The site on this target, a TonB C-terminal domain-containing protein from Henriciella, is made largely of methionine, proline and other nonpolar side chains, with a tyrosine and a glutamine among them. Such a surface offers few directional interactions, so the chemical problem is to cover it closely and in one defined orientation.

Target sequence: MIRGALLAMTVVANAQSDADRDAQPISPPVPSYPPMAQMLGMEGYCEVRFSVDENGYTFSLTTSCTQPIFCYQSKRAVSLSRFEPKRVGGRSVLRFDVVYPLVYMLGDEHDGVDTSGLSPCDERAVS

Starting design, a 71-residue helical minibinder: MSKEDRFILKAVAVFRFLMARAKSGEAEEDLKREFKAVVPDIAKMNMLLKKYADPYEKIRKEVYEKFKGMQ

The two are predicted to dock like this:
């Protein structure tokens, strides 16, 4: 009878609020200090913009830095990082447009890094 | 010490550091990338350093020959 078939449409709604989270690093990206920058006493600031896939891998990286010497190590650090993927309703989903800051400092404590002059790394600096 | 002398000594220190890393077996791609980031025009740098050739001629030639194809 038609009425018995209604139970086959069991709603899969469940308590999913505990399974919702944004993407999070399993461990934070840690760039190597470029040896030439260390020798020359250069400091800087970078931002890496990227997405995280359903398996926790980063993709579509775009890097900006205050100095070109930091571009490669910044991109490399994020590209090698793994993230817990974003979850919605207990399912892993894509997370777009994450921005991760990287600070390059040497020696004694000082306040803040000058972020003025942050500019896109070109393909020469990151490849 | 003049400004020119400071520039030459700094450039020589950079060149010696690069050659030491090369001799220790560091990957050429890493060396070239860092060199290009701090010396965007090796031919121009080579010309500027020739003014002070006598004490630094050997290291200048070594760096130029190793990195001249990077422009």
């Amino acid at each position: 009878m038609i009425r018995g078939a209604l139970l086959a449409m069991t709603v899969v709604a469940n308590a999913q609020s505990d399974a919702d989270r944004d993407a999070q690093p399993i461990s934070p990206p840690v760039p190597s200090y470029p040896p030439m920058a260390q020798m020359l006493g250069m400091e800087g600031y970078c931002e890496v913009r990227f997405s995280v896939d359903e398996n926790g891998y980063t993709f579509s990286l775009t890097t900006s830095c205050t100095q070109p010497i930091f571009c490669y190590q910044s991109k490399r650090a994020v590209s090698l990082s793994r993230f817990e993927p974003k979850r919605v309703g207990g399912r892993s989903v894509l997370r777009f447009d994450v921005v991760y800051p990287l600070v390059y400092m040497l020696g004694d404590e000082h306040d803040g890094v000058d972020t003025s002059g942050l500019s896109p790394c070109d393909e020469r600096a990151v490849s | 010490m003049s400004k020119e002398d400071r520039f030459i000594l700094k450039a020589v220190a950079v060149f010696r550091f690069l050659m030491a890393r090369a001799k220790s077996g560091e990957a050429e791609e890493d060396l070239k990338r860092e060199f290009k980031a701090v010396v965007p025009d090796i031919a121009k740098m080579n010309m500027l350093l020739k003014k002070y050739a006598d004490p630094y001629e050997k290291i200048r030639k070594e760096v130029y020959e190793k990195f001249k194809g990077m422009q």

All structures and effects described here come from computation, and none has been measured by experiment. Each variant is compared with the reference, the best design up to that point. The first reference is the starting design, which has no reliably predicted position on the target.

Arg33Tyr, in binder helix 2, lowers the predicted affinity. The mutation trades a flexible, charged side chain for an aromatic ring, but the binder has no dependable placement with either residue, so no particular contact can explain the decline.

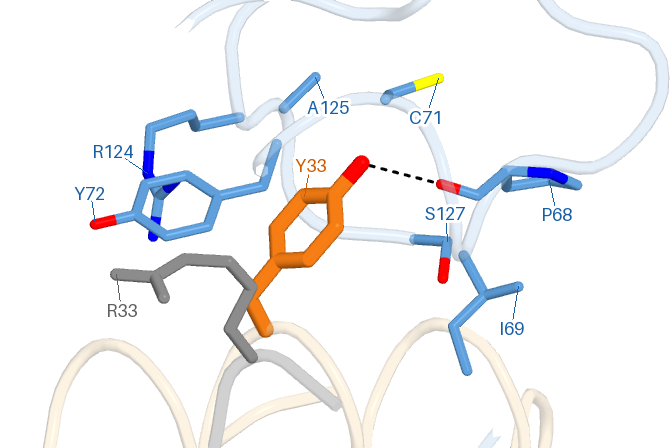
Arg33Tyr near target Pro68, Ile69, Cys71 and Tyr72, with the old side chain in gray, the new one in orange and target residues in blue. Only one of the repeated predictions is pictured each time, with dashes for its possible hydrogen bonds; the text counts only contacts that most of the models share.

The Arg33Leu variant is a poorer predicted binder than the starting design. Leucine supplies nonpolar surface without a ring, yet the binding mode remains undefined.

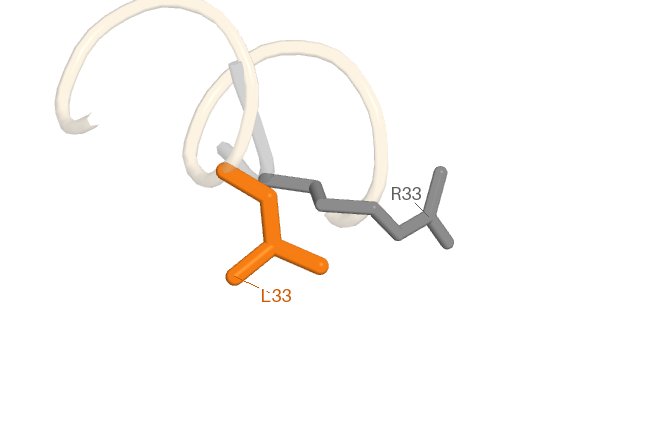
Arg33Leu, with the old binder superposed on the new pose and no target residue near enough to draw.

Arg33Trp is predicted to destabilize the complex. Even the largest aromatic side chain fails to settle the binder on the target. Taken together, these substitutions suggest that the starting design needs something other than more hydrophobic surface at position 33, and it remains the reference.

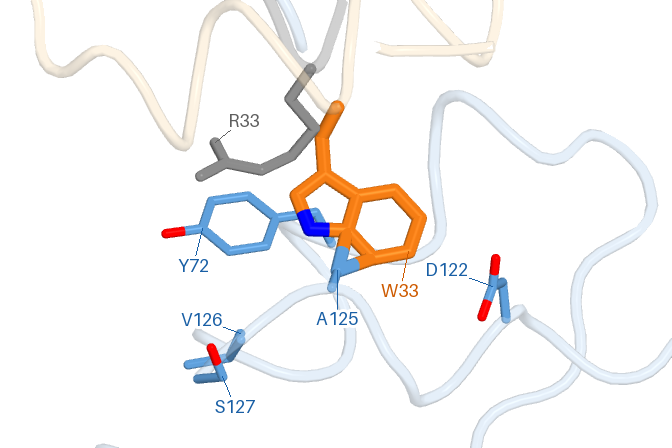
Arg33Trp with target Tyr72, Asp122, Ala125, Val126 and Ser127.

With Glu34Lys, at the next position of helix 2, the design is expected to be a much stronger binder. A well-defined complex appears, in which Lys34 lies against target Pro34, Met36 and Ile69 and forms a hydrogen bond to target Gln73. Lysine plausibly suits this spot because its hydrocarbon stem can cover nonpolar residues while its amine reaches a polar partner. Glutamate is shorter, and its carboxylate would be costly to strip of water there. This variant becomes the reference.

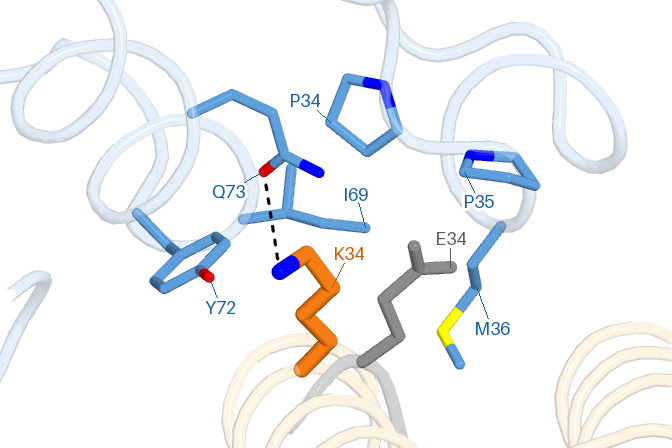
Glu34Lys with target Pro34, Pro35, Met36, Ile69, Tyr72 and Gln73.

Phe35Leu, also in helix 2, leaves the predicted affinity essentially unchanged. Phe35 rests on target Met36, whereas the smaller leucine only grazes it. The full ring contact therefore seems to contribute little. With no gain from the mutation, Phe35 is kept.

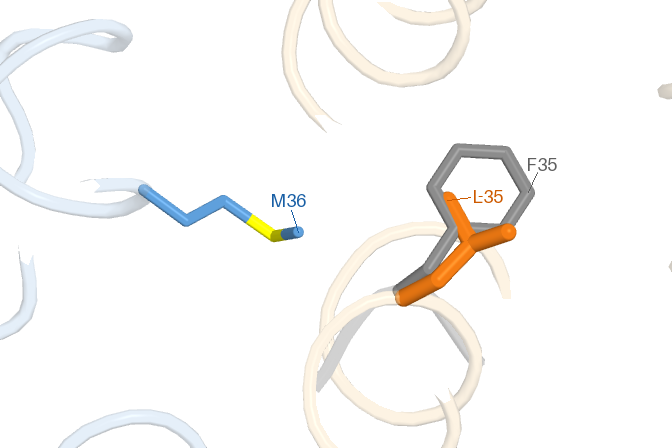
Phe35Leu with target Met36.

The combination of Phe7His and Phe17Leu in helix 1 gives a far poorer predicted binder. In the reference, Phe7 covers target Leu40 and Met42, and Phe17 meets target Met39; the variant has no reliable placement at all. One ring becomes polar and the other gives way to a smaller side chain. Either could weaken the nonpolar packing, and their effects cannot be separated.

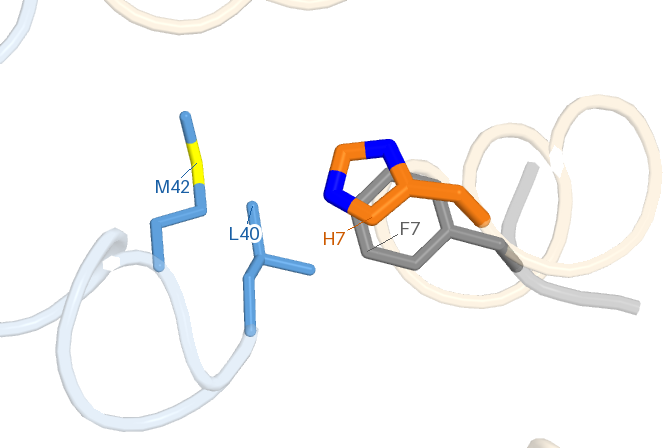
Phe7His with target Leu40 and Met42.

Lys51Glu, in helix 3, is predicted to destabilize the complex severely. Neither residue at position 51 makes lasting contact with the target, but the binder shifts. Lys34 loses its contact with target Met36 and its hydrogen bond to target Gln73, and binder Met70 leaves target Met39. The charge reversal apparently acts indirectly, perhaps through the binder's overall charge or the arrangement of its helices.

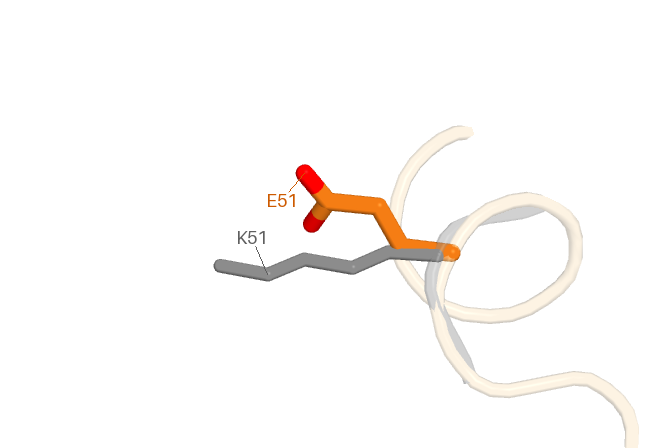
Lys51Glu, with the old binder superposed on the new pose and no target residue within drawing range.

Predicted affinity is far lower with Phe67His, in helix 4. Phe67 sits against target Met39, and with histidine in its place the complex is no longer well defined. Methionine pairs readily with aromatic rings, and the smaller, more polar imidazole may be an inadequate substitute in this Lys34 design.

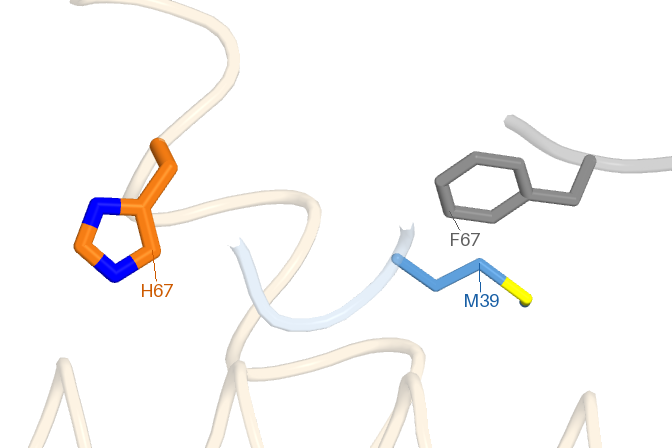
Phe67His with target Met39, the variant overlaid on the pose of the reference.

The helix 3 variant Met47Lys is expected to be a weaker binder. Position 47 makes no persistent target contact before or after the mutation. Elsewhere, binder Val38 gains a contact with target Ile69 while binder Met70 loses one with target Pro35. This exchange suggests a small rearrangement but does not explain the net loss.

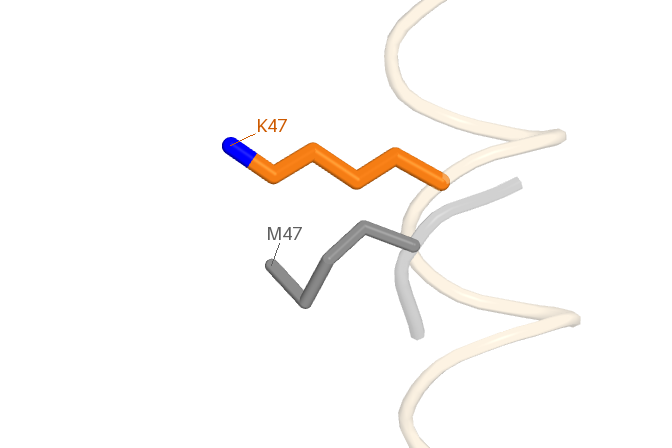
Met47Lys, with no target residue close enough to be shown.

Phe67Val makes the design a much poorer predicted binder. Valine still reaches target Met39, but Lys34 loses its contacts with target Pro34 and Met36 and its hydrogen bond to target Gln73. Keeping a nonpolar contact at position 67 is evidently not enough. In this design, the phenyl ring may help to hold the orientation that Lys34 requires.

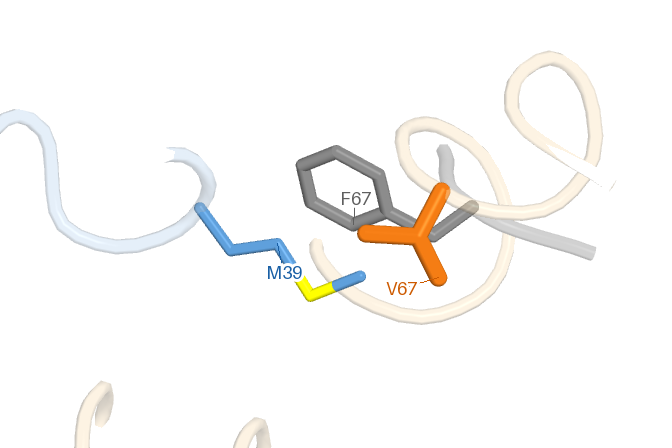
Phe67Val with target Met39.

Together, Phe7Tyr and Lys34Arg are predicted to destabilize the complex greatly. The binder loses its defined position, so neither the packing of residue 7 on target Leu40 and Met42 nor the contacts of residue 34 can be traced. Arginine keeps the positive charge but ends in a broad, flat group, while tyrosine adds a hydroxyl beside nonpolar residues. Either may fit poorly.

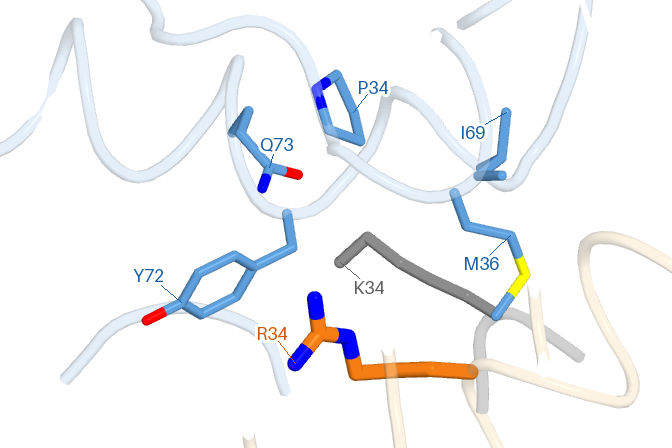
Lys34Arg with target Pro34, Met36, Ile69, Tyr72 and Gln73, the variant overlaid on the pose of the reference.

The variant carrying Lys34Gln and Lys51Glu is expected to be a far weaker binder. No dependable binding mode remains, and the contacts that Lys34 made around target Met36 have no clear counterpart. Because Lys51Glu is highly unfavorable by itself, this result says little about glutamine at position 34.

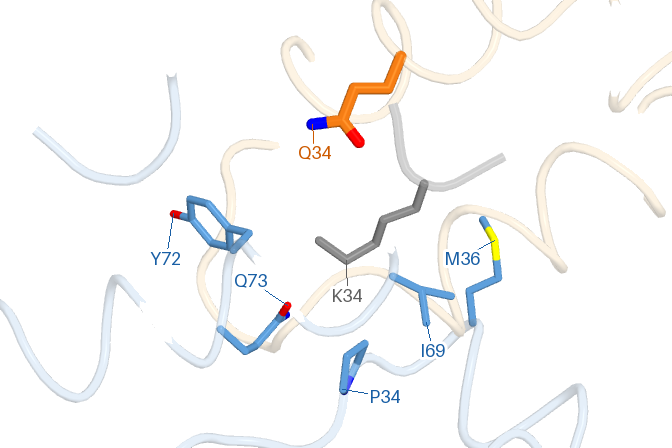
Lys34Gln with target Pro34, Met36, Ile69, Tyr72 and Gln73, the variant superposed on the reference pose.

When Lys34Gln is paired with Phe67His, the predicted affinity is higher. Gln34 keeps the packing on target Pro34, Met36 and Ile69, but it hydrogen-bonds to the backbone of Met36 instead of to Gln73. His67 contacts target Met39, as the phenylalanine did. Helix 2 also engages more fully: Arg33 now lies against target Tyr72, and Ala37 and Val38 against target Ile69, although binder Met70 leaves target Pro35.

A neutral amide bonded to the backbone may seat helix 2 more closely and make the binder less dependent on Phe67. Since Phe67His alone is strongly unfavorable, the effect of histidine evidently depends on the residue at position 34. Both mutations are carried forward in the new reference.

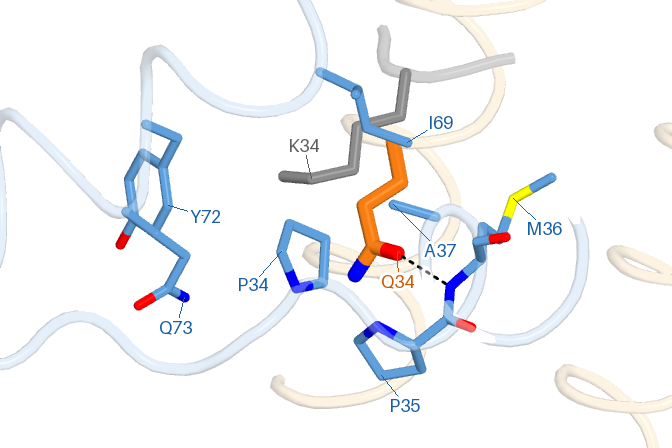
Lys34Gln with target Pro34, Pro35, Met36, Ala37, Ile69, Tyr72 and Gln73.

Ala11Ile, in helix 1, has no appreciable effect on predicted affinity. Alanine and isoleucine both touch target Leu40, and the larger side chain finds no new partner. The position seems to have room for extra bulk without rewarding it, and Ala11 stays.

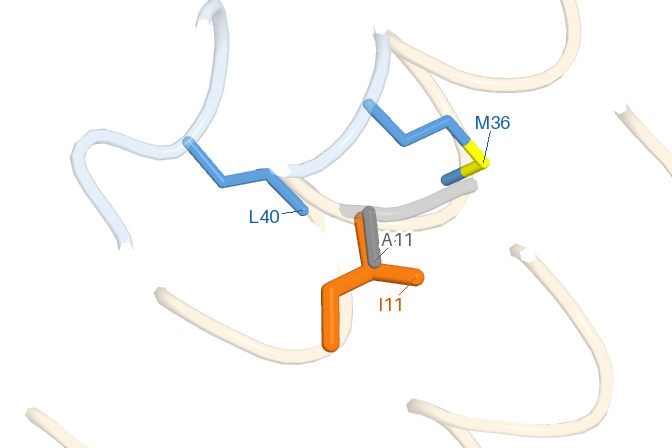
Ala11Ile with target Met36 and Leu40.

Phe15Leu in helix 1 and Arg33Val in helix 2 jointly yield a poorer predicted binder. Leu15 preserves the contact that Phe15 makes with target Met36, but Val33 does not maintain the contact of Arg33 with target Tyr72. The short valine is the more visible cause, although the loss of the ring at position 15 may also contribute.

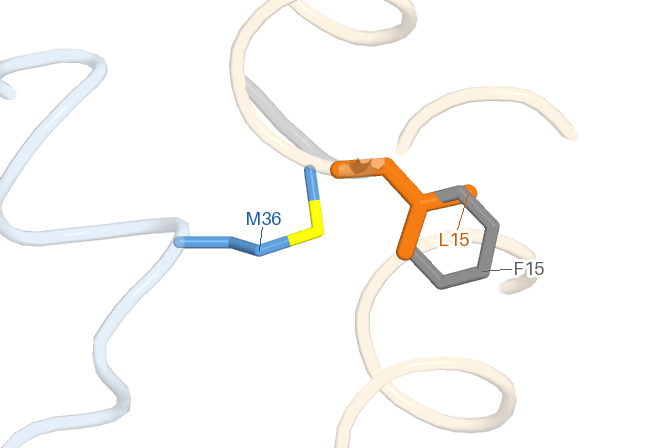
Phe15Leu with target Met36.

With Ala11Val and His67Ser, the design is expected to bind about as well as the reference. Val11 keeps the contact with target Leu40, Ser67 only brushes target Met39, and binder Phe7 loses its packing on target Leu40 and Met42. The contacts do not explain why these losses cost so little. A ring at position 67 appears dispensable in this Gln34 design, unless valine is compensating. Neither mutation is adopted.

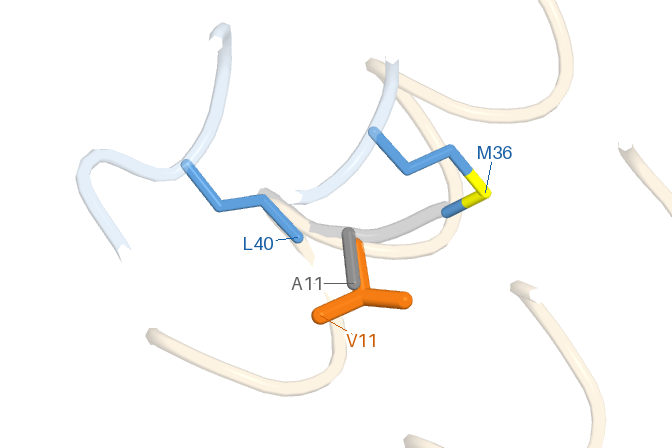
Ala11Val with target Met36 and Leu40.

Phe7Tyr on its own is predicted to destabilize the complex. Tyrosine retains the contact with target Leu40 but gives up the one with target Met42. The preceding variant loses both without a net penalty, so the missing contact is probably not the whole explanation. The added hydroxyl may itself be poorly accommodated beside these nonpolar side chains.

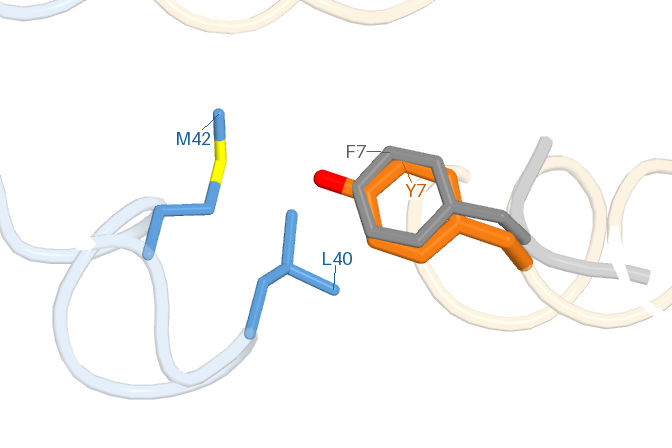
Phe7Tyr with target Leu40 and Met42.

Predicted affinity is lower for Arg33Glu. Arg33 lies against target Tyr72, whereas glutamate makes no sustained contact with the target. Arginine's long chain and positively charged guanidinium are well suited to an aromatic ring, and a shorter, negatively charged side chain probably cannot play the same part.

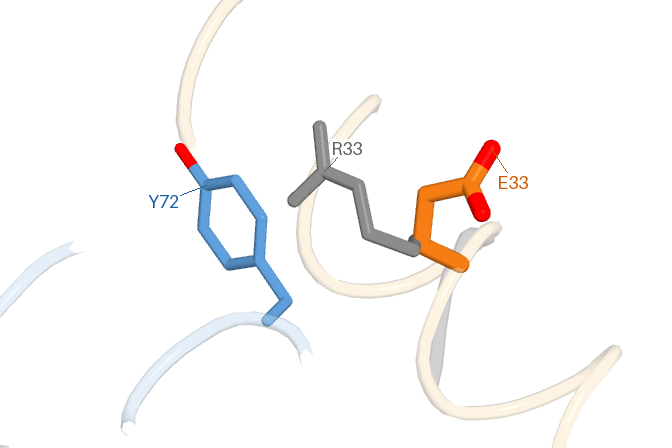
Arg33Glu with target Tyr72.

The variant with Leu18Phe in helix 1 and Val38Tyr in helix 2 is expected to be a much weaker binder. In the reference, Leu18 fits against target Pro35, Met36 and Met39, and Val38 against target Met42 and Ile69. With both enlarged to aromatic residues, the binder can no longer be placed reliably. Crowding at closely packed positions is a likely cause, but it cannot be assigned to either mutation.

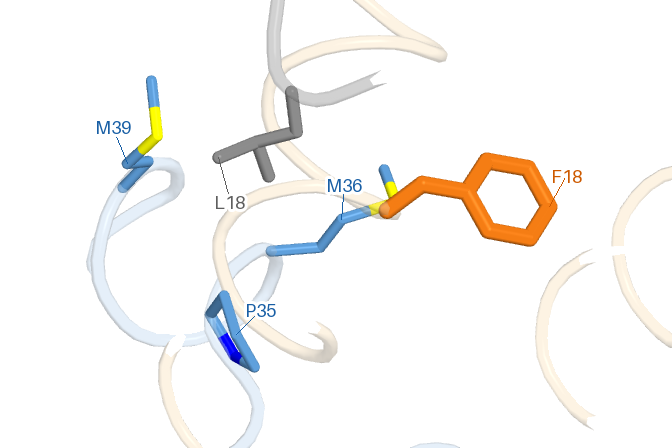
Leu18Phe with target Pro35, Met36 and Met39, the variant overlaid on the pose of the reference.

The best design overall differs from the start by Glu34Gln and Phe67His. It is a far better predicted binder than the starting design, and its modelled interface is well defined.

Final design: MSKEDRFILKAVAVFRFLMARAKSGEAEEDLKRQFKAVVPDIAKMNMLLKKYADPYEKIRKEVYEKHKGMQ

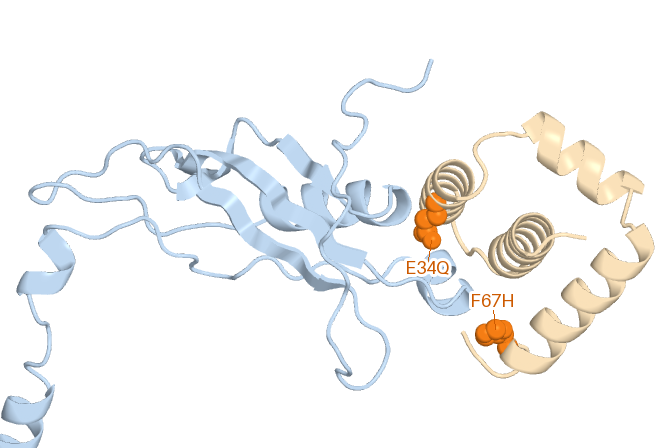
The whole final complex, with the target in pale blue, the binder in pale orange and the side chains that differ from the start as orange spheres.

For this target, the predictions favor a largely nonpolar face built from two helices, with a well-placed hydrogen bond donor. On binder helix 1, Val14 and Leu18 cover target Met36 and Met39, flanked by Phe15 and Phe17, while Phe7, Lys10 and Ala11 gather around target Leu40. Phenylalanine is preferred to tyrosine at position 7, and position 11 accepts alanine or a branched aliphatic residue. On helix 2, position 34 matters most. It favors an unbranched side chain that can lie across target Pro34, Met36 and Ile69 and donate a hydrogen bond, either lysine or, in the best design, glutamine. Arginine is preferred at position 33, against target Tyr72. The compact Ala37 and Val38 cover target Ile69, and position 35 tolerates phenylalanine or leucine. Position 67, beside target Met39, favors phenylalanine alongside Lys34 but accepts histidine alongside Gln34.

The predictions disfavor glutamate at binder positions 33, 34 and 51, aromatic residues at positions 18 and 38 together, and the joint replacement of Phe7 and Phe17 by histidine and leucine. They also favor keeping Met47 and Lys51 in helix 3, even though neither makes lasting contact with the target.